# Minibinder replacements against a Ppx/GppA phosphatase C-terminal domain

The target is a Ppx/GppA phosphatase C-terminal domain-containing protein from Actinomycetota.

Target sequence: MSPPSPHHRHSYYVIRNSDLLSGFTDREIELIALIARYHRKGLPRATHPEFAALPKADQRLVRACAGLLRICIGLDRTHDARVAAIEVQADDGLLTVTAVPRDGVDIGLELFSAAERTDLLTEALDLTVQVAGAT

Starting minibinder: MSEEEEEIADKYGRSLLLALFAILYEDKDPERVDRLYKKAISIIEKTEFSKFFKKFSGKEVKKALEKLKKKLEKQ

The predicted pose of the binder on its target:
């Protein structure tokens, strides 16, 4: 079996072949590897064999976890904890994540990064996910 | 919470935590993992899926990260 493409190699392959996950079932390891695959790659698709083979509940878990990671990593894009807090509001099919910056800190990059990455979580939750800055 | 729901929540919470470890493997930054995990939980708590995610305390997250860090140092 050929190795995965370069985009998959560091996350998926390392996880599948790591002893760091000893004590987890093969199913749990596969879920973790797929979450890592999809947190920064294209969306999961029915044509992706490893994803398509999962039960529907597991597919939703992978989408939800990867979607959460995409947004949260974007909110910490600079690795500098510039977003001090988030406020989350759910209303009639809309989930709004409002980022609150540390005093005097610009979070424009974090807002842009997270706002571009809401589609996977939107799909997983079956509701619209939005990211906004505090006013 | 029923025994079944509690088991599901713990299992999914562990999976999310370990996915965070996998993603941040190169950074080896447990404080970043902690703050990202807490934000992720804050988001999912506002949805009907909150029952499938058990919150880990900061102590539990730190313990898991210390275990992972020790394994990485041996490599």
């Amino acid at each position: 079996m050929s190795p995965p493409s370069p985009h998959h190699r560091h996350s998926y392959y390392v996880i599948r072949n790591s002893d760091l996950l000893s004590g987890f079932t093969d199913r749990e390891i596969e879920l973790i590897a797929l979450i890592a695959r999809y947190h920064r790659k294209g969306l999961p698709r029915a044509t992706h064999p490893e994803f398509a083979a999962l039960p529907k509940a597991d597919q939703r878990l992978v989408r939800a976890c990867a979607g959460l990671l995409r947004i949260c990593i974007g909110l910490d894009r600079t690795h500098d904890a510039r977003v001090a807090a988030i406020e989350v509001q759910a209303d009639d099919g809309l989930l709004t994540v409002t980022a609150v910056p540390r005093d005097g800190v610009d979070i424009g990059l974090e807002l842009f990064s997270a706002a571009e990455r809401t589609d996977l979580l939107t799909e997983a939750l079956d509701l619209t996910v939005q990211v906004a800055g505090a006013t | 919470m029923s025994e079944e729901e509690e088991e599901i929540a713990d299992k999914y919470g562990r999976s999310l935590l370990l996915a965070l470890f996998a993603i941040l493997y190169e950074d080896k930054d447990p404080e970043r993992v902690d703050r990202l995990y807490k934000k992720a939980i804050s988001i999912i708590e506002k949805t009907e899926f909150s029952k499938f995610f058990k919150k880990f305390s900061g102590k539990e997250v730190k313990k898991a990260l210390e275990k992972l860090k020790k394994k990485l140092e041996k490599q």

All structures and binding outcomes here are computer predictions, not laboratory measurements.

## Trial 1: R14T

The binder is changed by R14T, with no net effect on predicted binding. In the binder's first helix, R14 rests against target F24, and the much shorter threonine keeps that contact. A long, charged side chain seems dispensable here in this pose, and the starting design remains the parent.

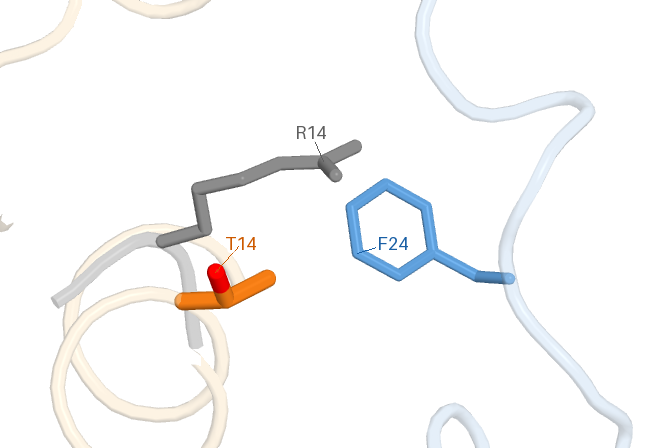
R14T beside target F24, with the old side chain in gray, the new one in orange and target residues in blue. The close-ups each come from a single predicted structure, whose polar contacts are dashed; the text counts only contacts that most of the models share.

## Trial 2: A22Y

Incorporating A22Y is predicted to leave affinity about the same. Alanine, in helix 1, touches target I15, while tyrosine also reaches target A36 and hydrogen-bonds to target S11. The site evidently has room for a ring, but binder K71 loses its contacts with target D19 and L20, which may offset the gain. The parent stays.

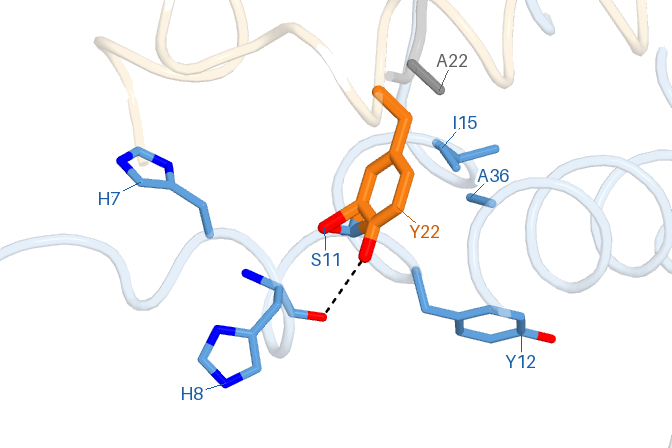
A22Y with target H7, H8, S11, Y12, I15 and A36.

## Trial 3: K39T

The modelled effect of K39T on binding is neutral. In helix 2, K39 lies against target V83 and I86 and hydrogen-bonds to the V83 backbone. Threonine gives up V83, keeps I86 and picks up target C72 as the pose shifts. The lysine's hydrogen bond appears expendable, but the replacement is not kept.

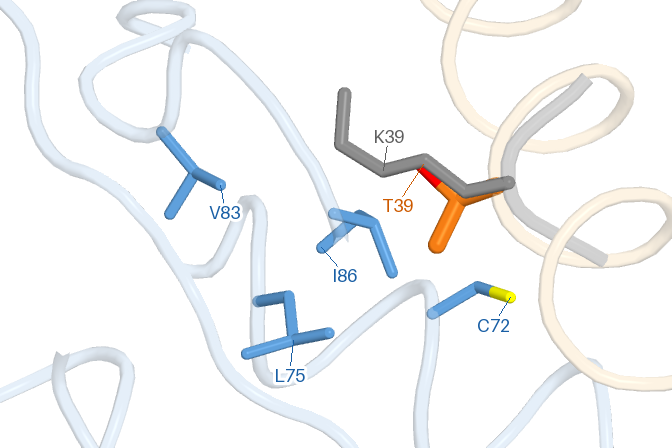
K39T with target C72, L75, V83 and I86.

## Trial 4: L18G

Checked in silico, L18G looks like an upgrade. Leucine in helix 1 sits against target L21 and F24, whereas glycine only grazes target I15 and I32. The binder shifts, bringing its A22 against target S11 and its Y25 against target H10 and V14, while its K71 lets go of target D19 and L20.

Glycine normally costs helix stability and buries little surface, so the likely benefit is indirect: removing bulk may let the helix settle better. L18G is carried into the new parent.

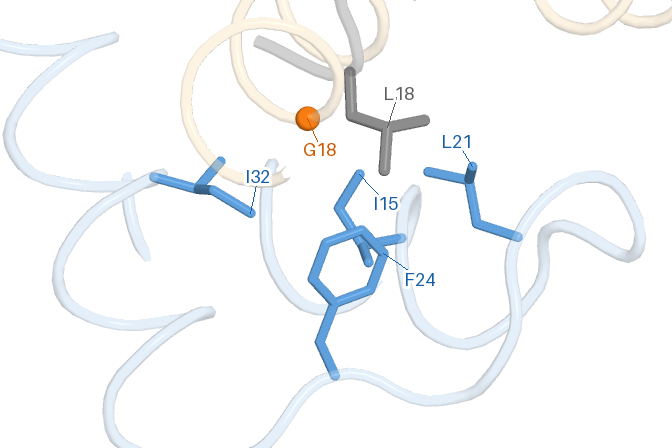
L18G with target I15, L21, F24 and I32.

## Trial 5: Y12K

The Y12K variant's predicted affinity for the target decreases. The tyrosine ring in helix 1 covers target L61, but lysine finds no lasting partner. The pose moves, and although binder F49 now reaches L61, binder L16, A22 and Y25 all lose contacts. A flexible, charged side chain is probably a poor cover for this hydrophobic spot. The parent keeps Y12.

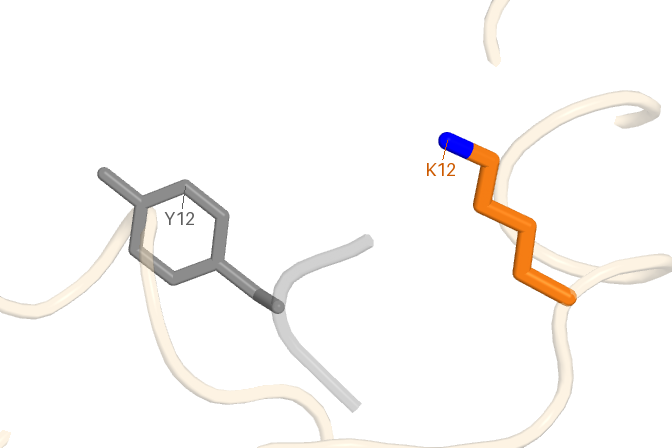
Y12K, with the old binder laid onto the new pose and no target residue near enough to draw.

## Trial 6: K39E and A64D

Computationally, the binder carrying K39E and A64D binds comparably to the parent. Like threonine, glutamate at 39 trades target V83 for C72 and keeps I86. In helix 4, A64 only brushes target L20, and aspartate makes no stable contact. The salt bridge from binder E48 to target R60 also disappears. The two new negative charges seem tolerated together, but neither is kept.

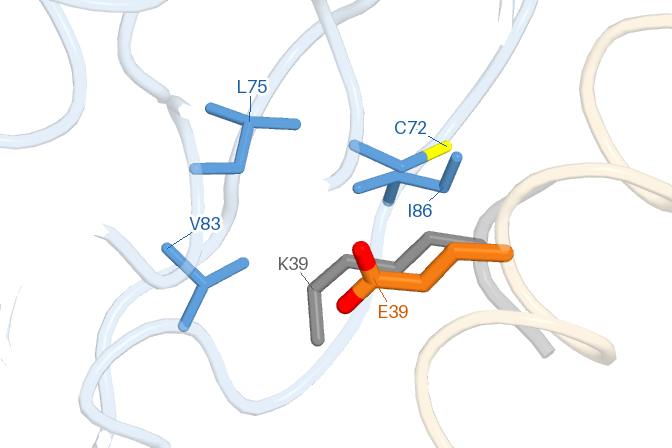
K39E with target C72, L75, V83 and I86.

## Trial 7: K46L

Changing the binder by K46L has no net effect on computed binding. From the loop after helix 2, lysine leans on target V88, and leucine extends this strand contact to Q89 and A90. Meanwhile, binder A22 and Y25 lose contacts with target S11 and H10, respectively. Extra nonpolar coverage at this edge brings no overall gain, so the parent stands.

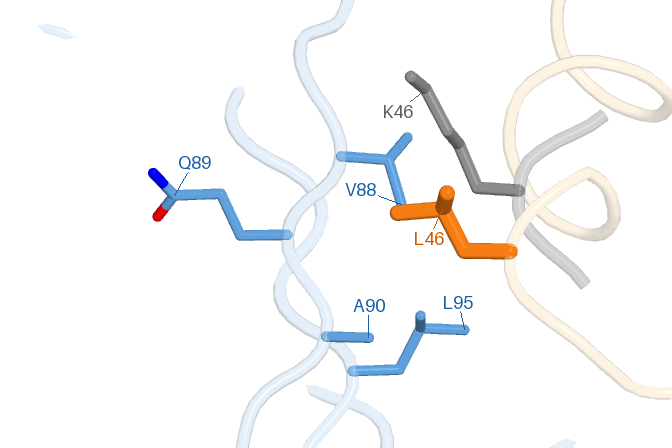
K46L with target V88, Q89, A90 and L95.

## Trial 8: R32E and E48V

Incorporating R32E and E48V is predicted to reduce affinity sharply. In the parent, helix 2 residue R32 forms a salt bridge with target D76 and a hydrogen bond with target H79, while loop residue E48 pairs with target R60. The variant cannot be placed reliably on the target, so its contacts are unknown.

R32E is the likelier cause, since it would put one acid near another, and the E48 bridge vanishes harmlessly in trial 6. Neither replacement is tested alone, however, and both are dropped.

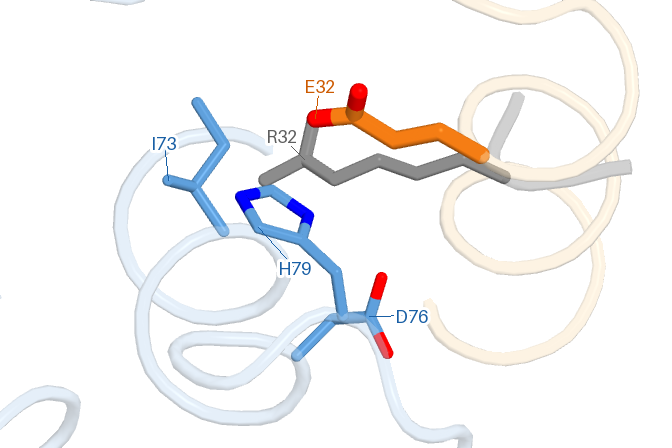
R32E with target I73, D76 and H79.

## Trial 9: K39I

The predicted effect of K39I on binding is neutral. Isoleucine lies against target C72, L75 and I86 in place of the lysine's contacts with V83 and I86. Nearby, binder A40 gains target L68, while binder I43 loses I86. A hydrophobic side chain fits these surroundings but offers no clear advantage, and the parent is unchanged.

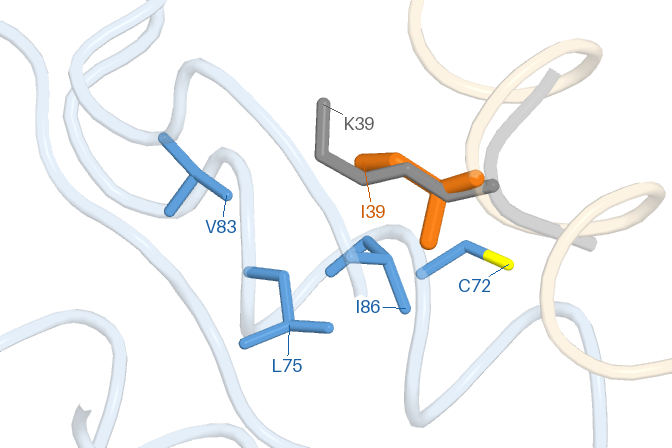
K39I with target C72, L75, V83 and I86.

## Trial 10: K11R

In silico, K11R looks like a wash. Lysine in helix 1 forms a salt bridge with target D58, and arginine makes the same pairing. Either positive side chain seems to serve, so the parent keeps K11.

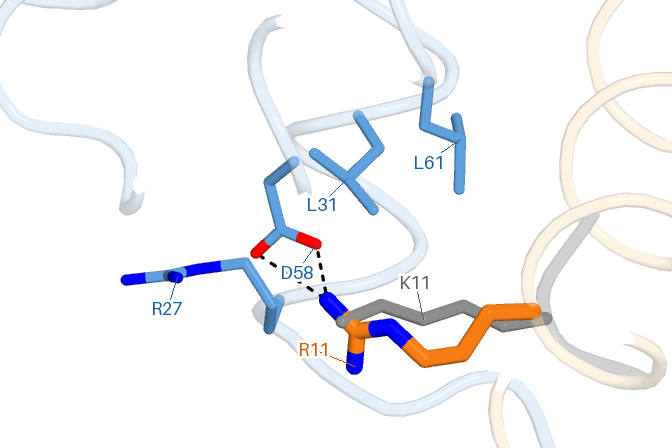
K11R with target R27, L31, D58 and L61.

## Trial 11: K67W

The K67W variant's predicted affinity is maintained. K67, in helix 4, has no consistent target contact, whereas tryptophan reaches L20 in a target loop. A large ring is accommodated, but this added contact apparently contributes little, and it is not carried forward.

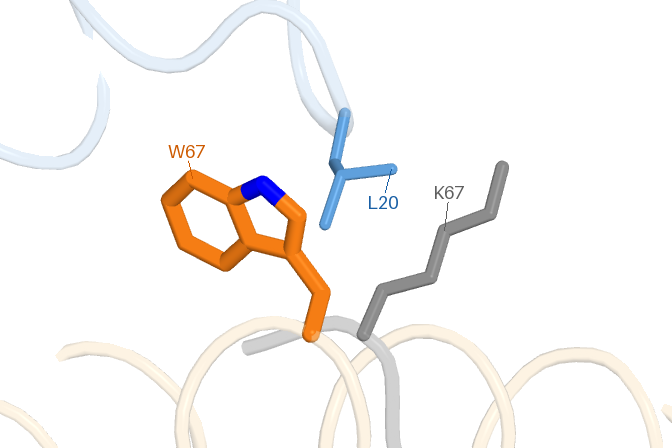
K67W beside target L20.

## Trial 12: F49K

Computationally, the binder carrying F49K binds about as well as the parent. In helix 3, phenylalanine touches target R60, A64 and L125, and lysine retains only L125. Binder E48 loses its bridge to target R60, while binder Y12 gains a hydrogen bond to the backbone of target L61. The ring at 49 appears less important than its contacts suggest. The parent stays.

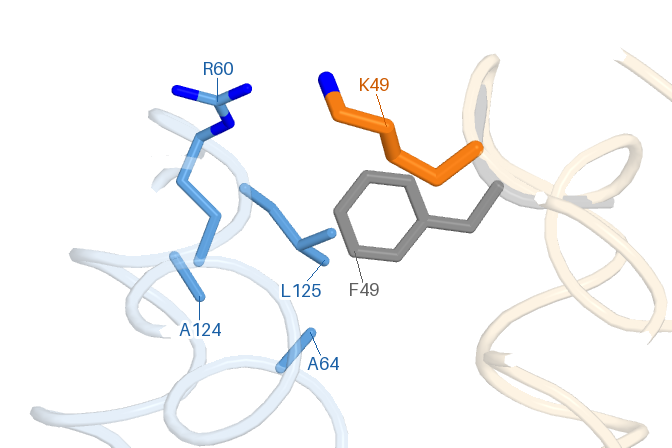
F49K with target R60, A64, A124 and L125.

## Trial 13: A22M and L68F

The binder is changed by A22M and L68F, and predicted binding improves. At 22, alanine's contact with target S11 gives way to methionine's contacts with the nonpolar target I15 and L21. In helix 4, binder L68 has no persistent partner, but phenylalanine reaches target L20. Binder Y25 also meets L20, binder F21 gains target F24, and binder K71 recovers its hydrogen bond to the backbone of target D19.

Better coverage of this hydrophobic loop is a plausible explanation, though the credit cannot be divided between the replacements. Both join L18G in the parent.

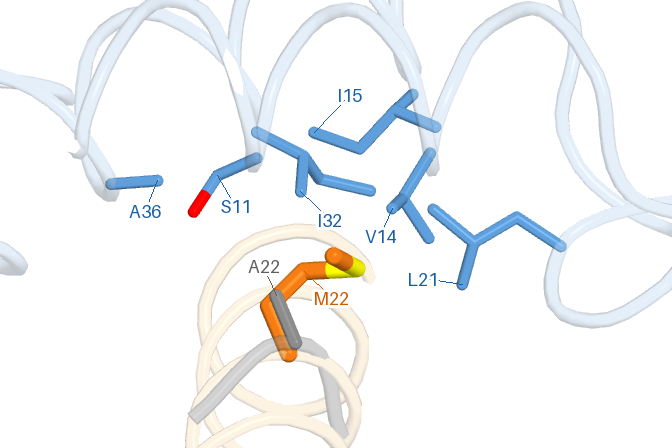
A22M with target S11, V14, I15, L21, I32 and A36.

## Trial 14: R14Y and F21W

Incorporating R14Y and F21W, both in helix 1, is expected to reduce affinity. In this parent, R14 lies on target F24, forms a salt bridge with target E28 and hydrogen-bonds to the backbone of target G23. Tyrosine loses both polar links and only skims target F24 and I32. Binder F21 rests on target L21 and F24, but the bulkier tryptophan holds neither.

Either loss could matter. The neutral R14T result does not settle it, because R14 lacks those polar links in the starting pose. The pair is dropped.

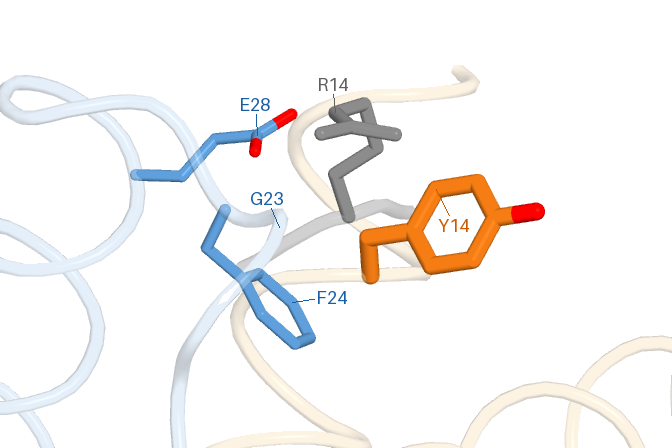
R14Y with target G23, F24 and E28.

## Trial 15: K71Q

The modelled effect of K71Q on binding is detrimental. From helix 4, lysine lies along target L20 and hydrogen-bonds to the backbone of target D19. The shorter, uncharged glutamine sustains neither contact, and binder F21 and Y25 lose target F24 and L20, respectively.

Earlier variants shed the K71 hydrogen bond without penalty, so the cost may reflect a broader loosening around the target loop in this parent. K71 stays.

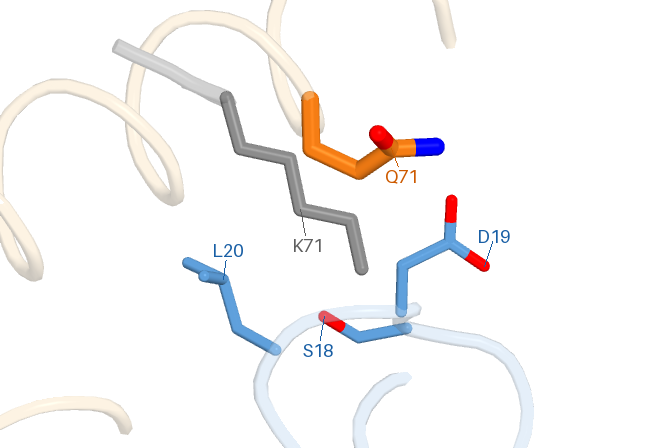
K71Q with target S18, D19 and L20.

## Trial 16: K39Q

Checked in silico, K39Q looks like an improvement. In this parent, lysine contacts target C72, L75, V83 and I86 and hydrogen-bonds to the V83 backbone, whereas glutamine touches only C72. Elsewhere, binder I43 gains target I71, binder I44 gains target L125, and binder F53 gains target L68.

The local contacts do not explain the gain, which may come from this closer hydrophobic packing nearby. Threonine, glutamate and isoleucine, tried on earlier parents, give no benefit, so removing lysine is not a general rule. K39Q is kept.

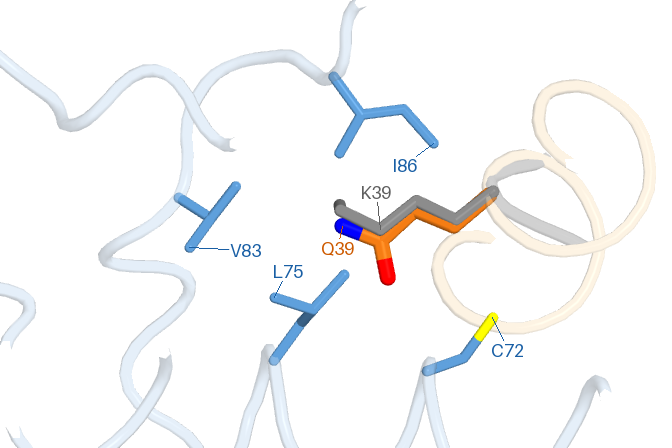
K39Q with target C72, L75, V83 and I86.

## The final design

The best design combines L18G, A22M, K39Q and L68F. It is predicted to bind far better than the start, with a confidently modelled interface.

Final sequence: MSEEEEEIADKYGRSLLGALFMILYEDKDPERVDRLYKQAISIIEKTEFSKFFKKFSGKEVKKALEKFKKKLEKQ

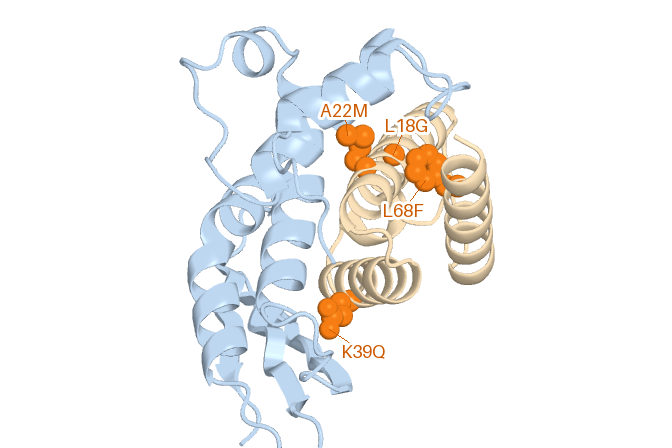
The whole final complex, with the target in pale blue, the binder in pale orange and side chains that differ from the start as orange spheres.

## What this target wants from a binder

The predictions favor broad nonpolar coverage of the target's helices. Binder L16, I23, L36, I43, I44 and F53 cover a surface that includes target C65, L68, L69, C72 and I73, although none of them is varied here. Binder Y12 covers target L61, and lysine is a poor substitute.

Around the target loop from D19 to F24, the models favor glycine over leucine at binder position 18, the hydrophobic pair M22 and F68, and lysine at 71. Binder F21 and Y25 add aromatic cover.

Positive side chains meet the target's acids: binder K11, or arginine there, pairs with D58, binder R14 with E28, and binder R32 and R35 with D76. Position 39 accepts varied chemistry, with glutamine favored in the final setting.

The predictions argue most strongly against combining R32E with E48V, and also against Y12K, K71Q and R14Y with F21W. More contact is not reliably better: A22Y, K46L and K67W add local contacts without predicted benefit, while L18G and K39Q give some up and improve the modelled fit.